Researcher: The target is a glutaredoxin family protein from Burkholderiales: MTSAEASARPGKRWREWLALALAAGVGWGASQFWGARQAEQARAELAARARPGEILMFSATWCGVCKQAHRWLQEAGVPYLACEVDVDPQCRERWQALGGGGTPLFLVKGQTVLGFRPERLAEALKDAGAAPR

The starting binder is a nanobody, numbered sequentially along its chain: QVQLVESGGGLVQSGDSLRLSCTASGRTDSIPLMGWYRQAPGKRRELVADITSGGNTIYADSVKGRFTISRDNTKDTVYLQMNSLKPEDTAVYYCNALDAADARHYWGKGTQVTVSS

The two are predicted to dock like this:
């Protein structure tokens, strides 16, 4: 039998650990709230601002992220034009002229966005009017 | 069906400017993308510039800074302003339109541009 019972006071230290855990939990919760709010803002902004012909998506028929982007944009009611780089030679040439590098590649009012990131698409629409490339 | 008519080609000297036009007719209510391709003798047809109905533009590297594409949606017309022309720009220039309704590319008959040194 160990006799190391100590007369340790559990008061202040465990409450400080609880406060640290609570602060970490609040920080985690605030981060999740801001992420969800940014996604909601991007969806609403794209649905409200995007006009026909302003978003061109370079896609590929085998590309899983491209399928996700198609579904998301259609469900959000965002107008966009897409072409398939793997089967349309004119699409492929246009995609290569923008640097290629993967799919999906978006052209939004003169700005390119590689990958499907709705907040980046919304930012590109807001920054419209930047000097053409 | 969509018909494309190019105009504005001709013979010019190196350093000159030239403006091409292409007007779409027929079923024109859904043409999201129009542009210009060119083909020099003995070479493959290549992209020069494209423009969407929303104003997005794409340029080939060889023409960036010298050529400007623009579009008047009320006239279904696309323009190519070609500045600082070089003999290497000599080609037949073709208008292209993508019709979203049938997902088909339509081509004009072409207009010759010749740049002498």
């Amino acid at each position: 039998m160990t006799s190391a019972e100590a007369s340790a006071r559990p008061g202040k230290r465990w409450r400080e650990w609880l406060a640290l855990a609570l602060a970490a939990g609040v920080g985690w919760g605030a981060s999740q709230f801001w992420g969800a709010r940014q996604a909601e803002q991007a969806r609403a902004e794209l649905a409200a601002r995007a006009r026909p012909g302003e978003i061109l998506m370079f896609s590929a028929t085998w590309c899983g992220v491209c399928k996700q982007a198609h579904r998301w944009l259609q469900e959000a009611g965002v107008p966009y034009l897409a072409c398939e780089v793997d089967v349309d030679p004119q699409c492929r040439e246009r995609w290569q002229a923008l640097g290629g590098g993967g799919t999906p590649l978006f052209l939004v009012k003169g700005q390119t966005v590689l990958g499907f990131r709705p907040e980046r698409l919304a930012e590109a629409l807001k920054d419209a009017g930047a000097a053409p490339r | 069906q969509v018909q494309l008519v190019e105009s504005g080609g001709g013979l010019v000297q190196s350093g000159d400017s030239l403006r091409l036009s292409c007007t779409a007719s027929g079923r024109t209510d859904s043409i999201p993308l129009m542009g210009w391709y060119r083909q020099a003798p003995g070479k493959r047809r290549e992209l020069v510039a494209d423009i969407t109905s929303g104003g997005n533009t794409i340029y080939a590297d060889s023409v960036k800074g010298r050529f400007t594409i623009s579009r008047d949606n009320t006239k279904d017309t696309v323009y190519l302003q070609m500045n600082s022309l070089k003999p290497e720009d000599t080609a037949v220039y073709y208008c292209n339109a993508l019709d979203a309704a049938d997902a088909r590319h339509y081509w004009g008959k072409g207009t010759q541009v010749t740049v002498s040194s």

Modeller: Every structure and change in binding here is a computational prediction rather than an observation.

Researcher: What happens on changing the binder's threonine 52 to aspartate, in CDR2?

Modeller: The modelled interaction gets much weaker. Thr52 rests against the target's loop residue Gly53 and hydrogen-bonds to its backbone, whereas the variant finds no reliable pose. Aspartate cannot donate a hydrogen bond as threonine does, and its charge may be costly in this spot.

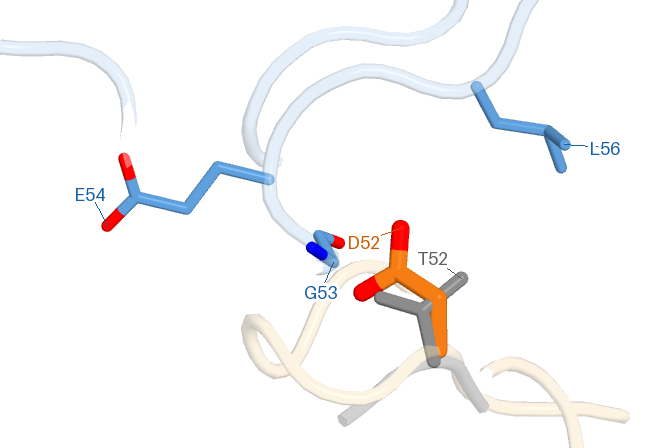
Threonine 52 to aspartate, overlaid on the earlier pose near target Gly53, Glu54 and Leu56, with the old side chain gray, the new one orange and target residues blue. These views use one predicted model apiece and draw its polar contacts as dashes; only those that persist from model to model count as bonds in the text.

Researcher: And asparagine 56 to serine, also in CDR2?

Modeller: It is predicted to be tolerated, with no real change. Asn56 hydrogen-bonds to the target backbone at Glu54, Leu107, Lys109 and Gly110. The shorter serine keeps the bonds to Lys109 and Gly110 and still touches Leu107, so the rest seem dispensable. We keep the starting design.

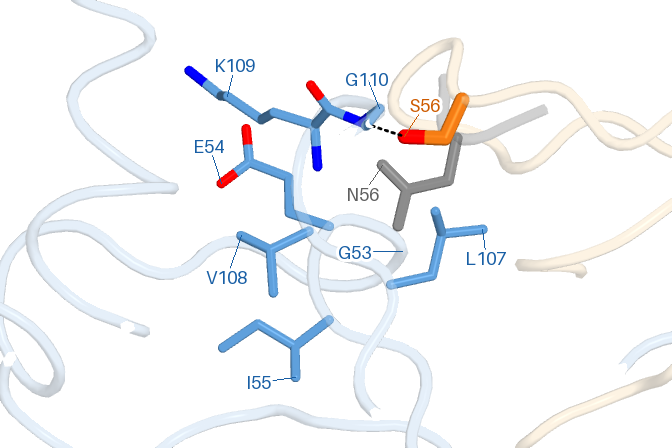
Asparagine 56 to serine, with target Glu54, Leu107, Lys109 and Gly110.

Researcher: What about proline 32 to methionine in CDR1, with aspartate 50 to glutamate in CDR2?

Modeller: By the model, that variant is far less likely to bind, and it has no dependable pose. Pro32 lies against the target's Leu81, and Asp50 forms a salt bridge with its helical Arg94. Methionine gives up proline's rigidity and glutamate pushes the charge farther out, so either could spoil the fit.

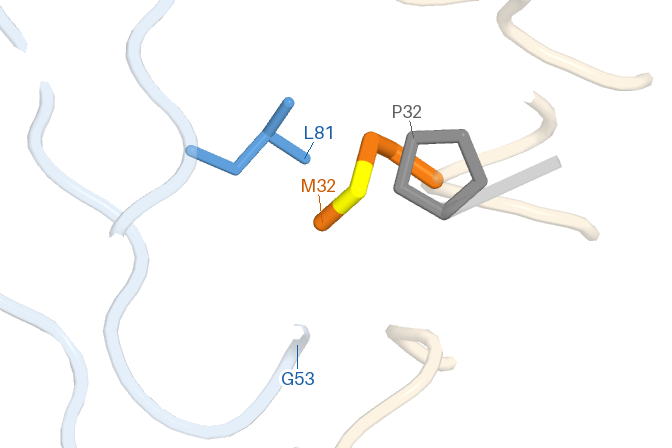
Proline 32 to methionine, overlaid on the earlier pose beside target Gly53 and Leu81.

Researcher: What does serine 53 to isoleucine do in CDR2?

Modeller: The modelled interaction gets stronger. Serine only grazes the target's Pro52 and Gly53, while isoleucine settles against Pro52, a nonpolar ring that plausibly suits it. The binder's Thr52 also gains contact with target Leu81, although its Gly54 loses a backbone hydrogen bond to target Gly53. This becomes the running best.

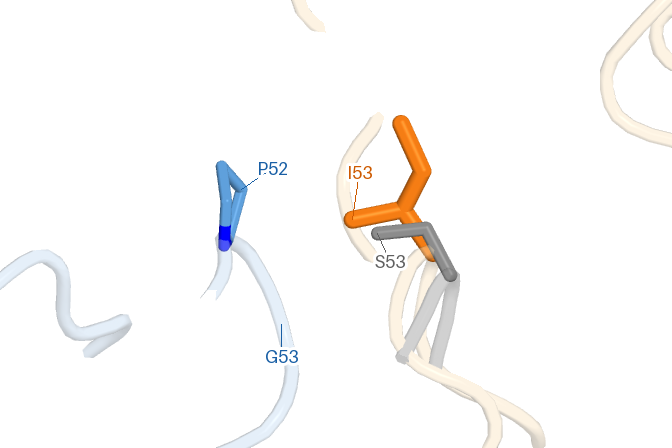
Serine 53 to isoleucine, beside target Pro52 and Gly53.

Researcher: With Ile53 in place, how does threonine 52 to aspartate fare?

Modeller: It is predicted to be severely damaging. Thr52 still bonds to the backbone of target Gly53 and now also touches Leu81, an unpromising neighbor for a charge. Aspartate again yields no credible pose.

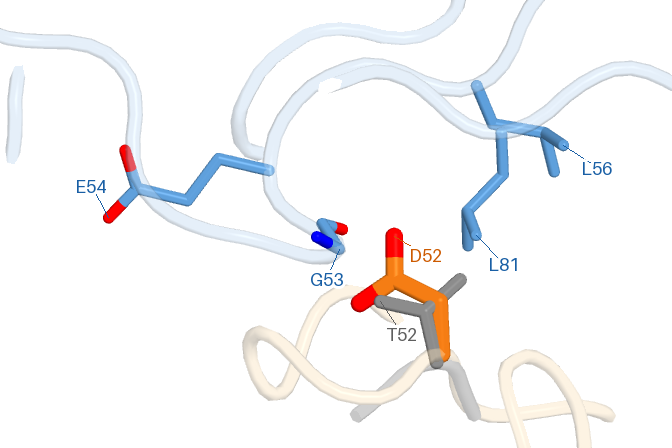
Threonine 52 to aspartate, overlaid on the earlier pose near target Gly53, Glu54, Leu56 and Leu81.

Researcher: And proline 32 to leucine?

Modeller: The modelled interaction gets weaker. Leucine touches the target's Pro52 in place of Leu81. Both side chains are nonpolar, so proline's compact shape or its restraint on CDR1 may be what matters. Pro32 stays.

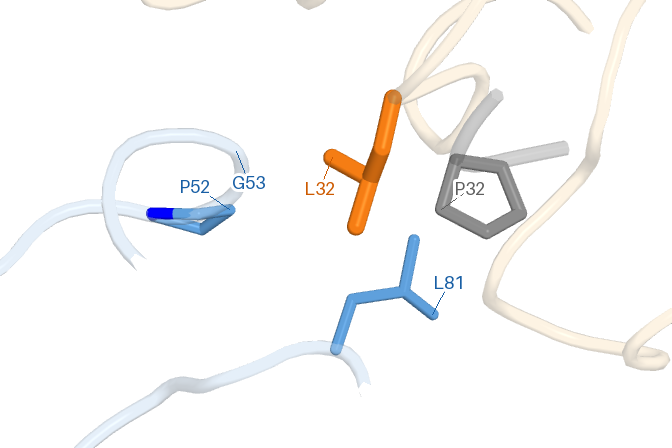
Proline 32 to leucine, with target Pro52, Gly53 and Leu81.

Researcher: What comes of tyrosine 59 to methionine, at the end of CDR2?

Modeller: The binder is much less likely to bind, by the model. Tyr59 only brushes the target's Ala97; methionine makes no lasting contact, and the pose moves. So slight a contact does not explain the loss. Perhaps the ring supports the nanobody's own structure.

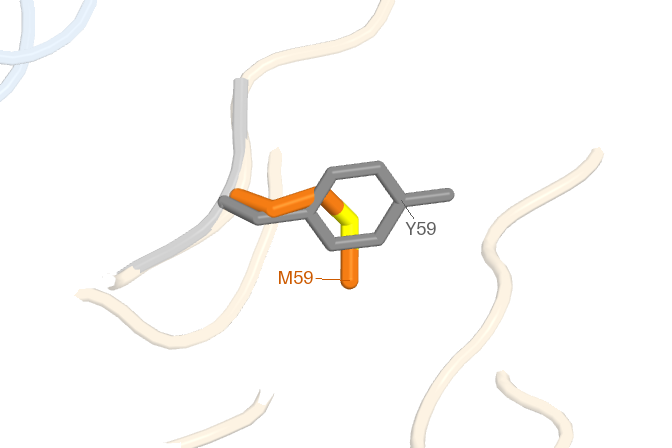
Tyrosine 59 to methionine, with the old binder overlaid on the new pose and no target residue near enough to draw.

Researcher: Suppose we combine asparagine 56 to glycine with isoleucine 58 to asparagine, both in CDR2?

Modeller: The pair is predicted to be highly damaging, and no reliable pose emerges. Glycine removes the side chain reaching toward the target's backbone around Lys109. Asparagine puts a polar group where Ile58 nestles against target Arg94, Leu98 and Leu107. Either loss could be responsible.

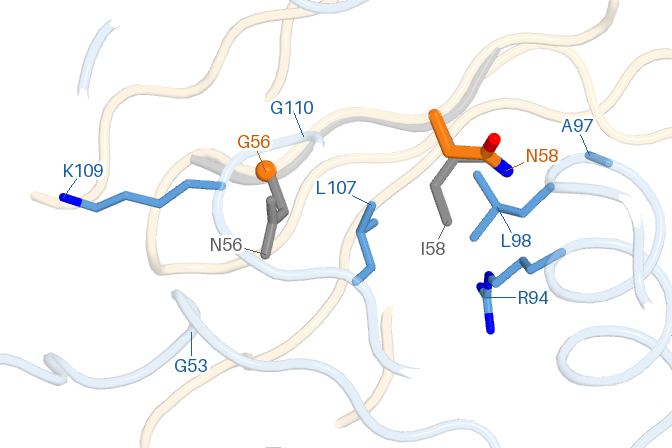
Asparagine 56 to glycine and isoleucine 58 to asparagine, overlaid on the earlier pose near target Arg94, Leu98, Leu107 and Lys109.

Researcher: And asparagine 56 to glutamine with isoleucine 58 to phenylalanine?

Modeller: The modelled interaction gets far weaker, again without a trustworthy pose. The polar and nonpolar characters are preserved, but both side chains grow. Glutamine may overshoot Asn56's backbone partners, or phenylalanine may crowd the target's Leu98 and Leu107. The running best still carries only the Ile53 substitution.

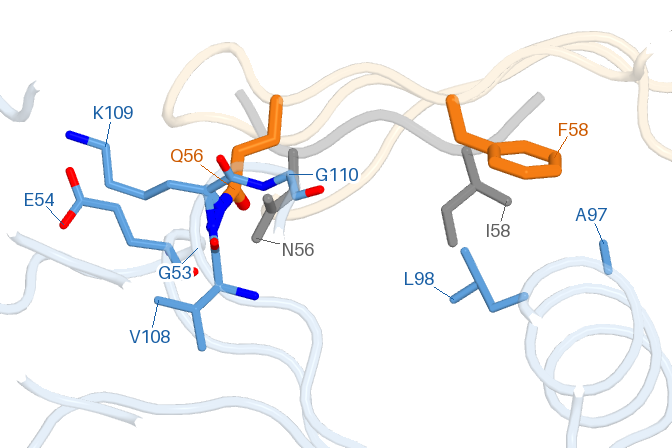
Asparagine 56 to glutamine and isoleucine 58 to phenylalanine, with target Glu54, Ala97, Leu98 and Lys109.

Researcher: How about asparagine 56 to leucine, with histidine 105 to asparagine in CDR3?

Modeller: Together they are predicted to be advantageous and become the running best. Leucine gives up Asn56's backbone hydrogen bonds and lies against the target's Gly110 and Gln111. His105 bonded to target Asp88; Asn105 bonds to Gln90 and Arg94 instead, as suits an amide that can both donate and accept.

The pose also shifts. The binder's Ser30 now bonds to the backbone of target Pro52, its Pro32 meets target Gly53, and its Leu33 meets the target's own Leu56. Meanwhile binder Asp50 stops packing against Arg94, and Thr52 leaves Gly53. The gain cannot be assigned to either substitution alone.

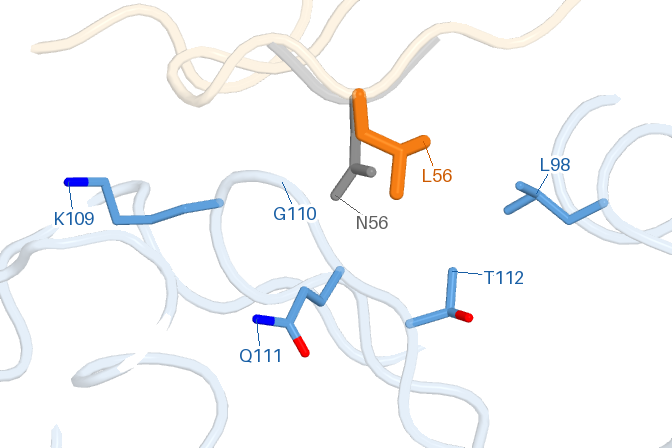
Asparagine 56 to leucine, with the old binder overlaid on the new pose near target Lys109, Gly110 and Gln111.

Researcher: On this background, what does threonine 52 to aspartate do?

Modeller: The modelled interaction gets stronger, making this the running best. In the shifted pose, Thr52 bonds to the backbone of target Lys109, and aspartate bonds to that of Gly110. Its carboxylate presumably accepts from a backbone NH, and the nearby lysine may help offset the charge. The substitution that was damaging beside Gly53 now faces a different loop, which probably explains the reversal.

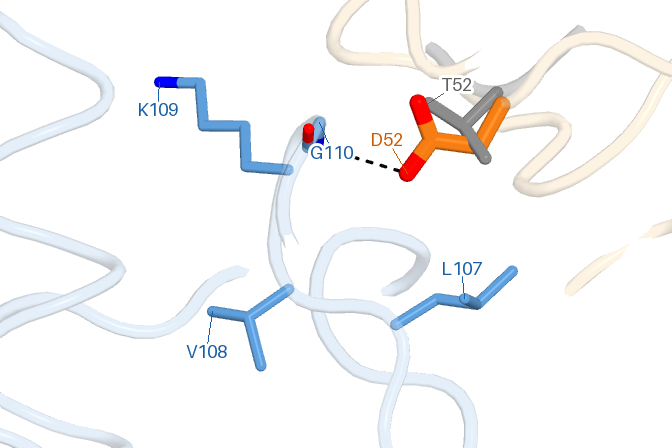
Threonine 52 to aspartate, with target Leu107, Val108, Lys109 and Gly110.

Researcher: What about leucine 56 to asparagine, with asparagine 105 to aspartate?

Modeller: That design is far less likely to bind, by the model, and has no convincing pose. It removes the leucine lying against target Leu107, Gly110 and Gln111, and turns the amide that bonds to Gln90 and Arg94 into an acid. Aspartate might seem a natural partner for arginine, but it cannot donate hydrogen bonds. This step does not separate the two effects.

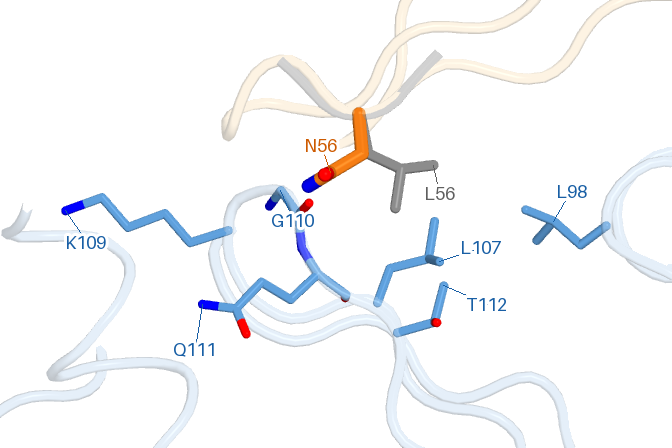
Leucine 56 to asparagine, overlaid on the earlier pose near target Leu107, Gly110 and Gln111.

Researcher: And glycine 55 to glutamate, in CDR2?

Modeller: The modelled interaction is essentially unchanged. Gly55 only skims the target's Gly110, and glutamate holds no persistent contact, probably facing solvent. Gly55 stays.

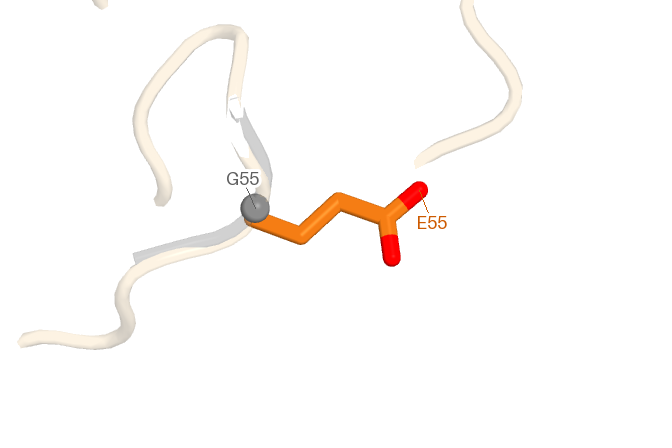
Glycine 55 to glutamate, with no target residue near enough to draw.

Researcher: How does leucine 56 to glutamine fare?

Modeller: It is predicted to be tolerated, with no clear gain, so leucine stays. Glutamine keeps the contacts with target Leu107 and Gly110 and exchanges Gln111 for Thr112. Enough side chain to cover this surface may matter more than being strictly nonpolar.

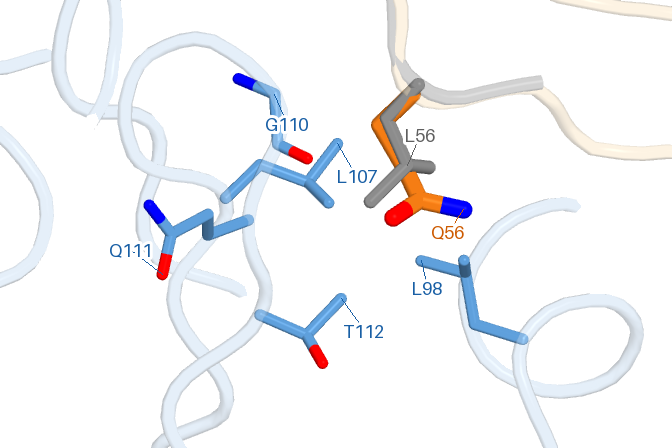
Leucine 56 to glutamine, with target Leu107, Gly110, Gln111 and Thr112.

Researcher: And aspartate 52 to phenylalanine, with leucine 56 to asparagine?

Modeller: The combination is predicted to be very damaging. Phenylalanine touches target Leu107 but forfeits the hydrogen bond to Gly110. Asn56 bonds to that backbone, yet loses Leu107 and Gln111. The binder's Leu33 also parts from target Leu56, and its Ile53 from Lys109. Both variants that restore Asn56 fare badly, but each carries another substitution, so its share is uncertain.

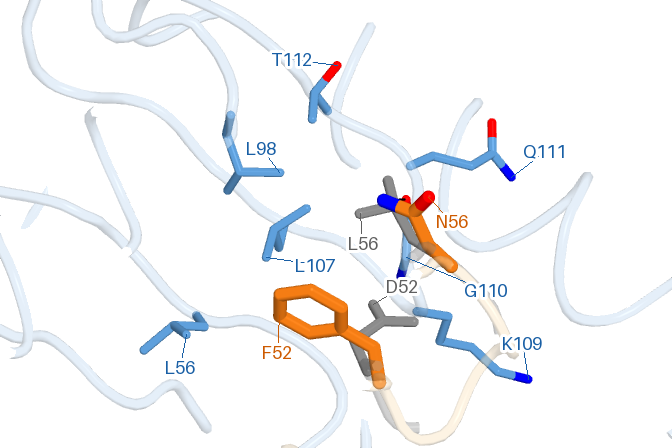
Aspartate 52 to phenylalanine and leucine 56 to asparagine, with target Leu56, Leu107, Lys109, Gly110 and Gln111.

Researcher: Which design is best overall?

Modeller: The one with Asp52, Ile53, Leu56 and Asn105. By the model, it is far more likely to bind than the start, and its interface is confidently predicted. Its sequence is: QVQLVESGGGLVQSGDSLRLSCTASGRTDSIPLMGWYRQAPGKRRELVADIDIGGLTIYADSVKGRFTISRDNTKDTVYLQMNSLKPEDTAVYYCNALDAADARNYWGKGTQVTVSS

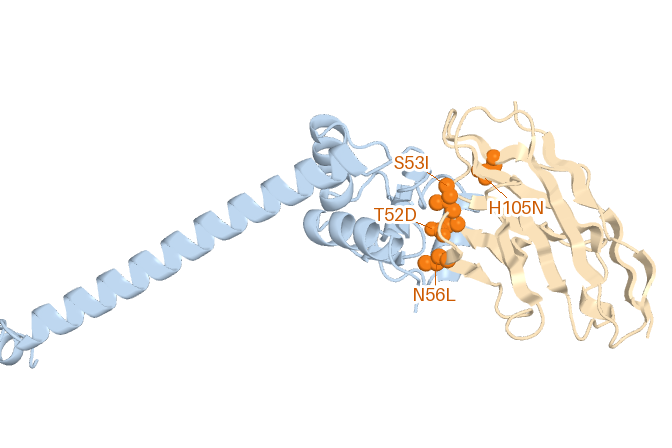
The whole final complex, with the target pale blue, the binder pale orange and side chains that differ from the start as orange spheres.

Researcher: What does this target want from a binder?

Modeller: The predictions favor polar partners for the target's helical Gln90 and Arg94: a salt bridge from binder Asp50 to the arginine, and hydrogen bonds to both from Tyr37, Asn96 and Asn105. Around these, binder Trp107 covers Gln90, Leu47 meets Glu93, and Ile58 covers Ala97 and Leu98. The target's Leu56 and Leu81 take nonpolar partners, with binder Leu33 on the first and binder Leu98 on both.

At the target's Lys109 and Gly110 loop, the model favors an acceptor such as aspartate at binder position 52, isoleucine at 53, and leucine or glutamine at 56. That aspartate helps only in the shifted pose, so avoid it where it faces target Gly53. The predictions also favor keeping binder Pro32 and Tyr59. Changes to Asp50 or Ile58, an acid at 105, an aromatic at 52 and a return to Asn56 all call for caution, though each is predicted to be damaging only as part of a pair.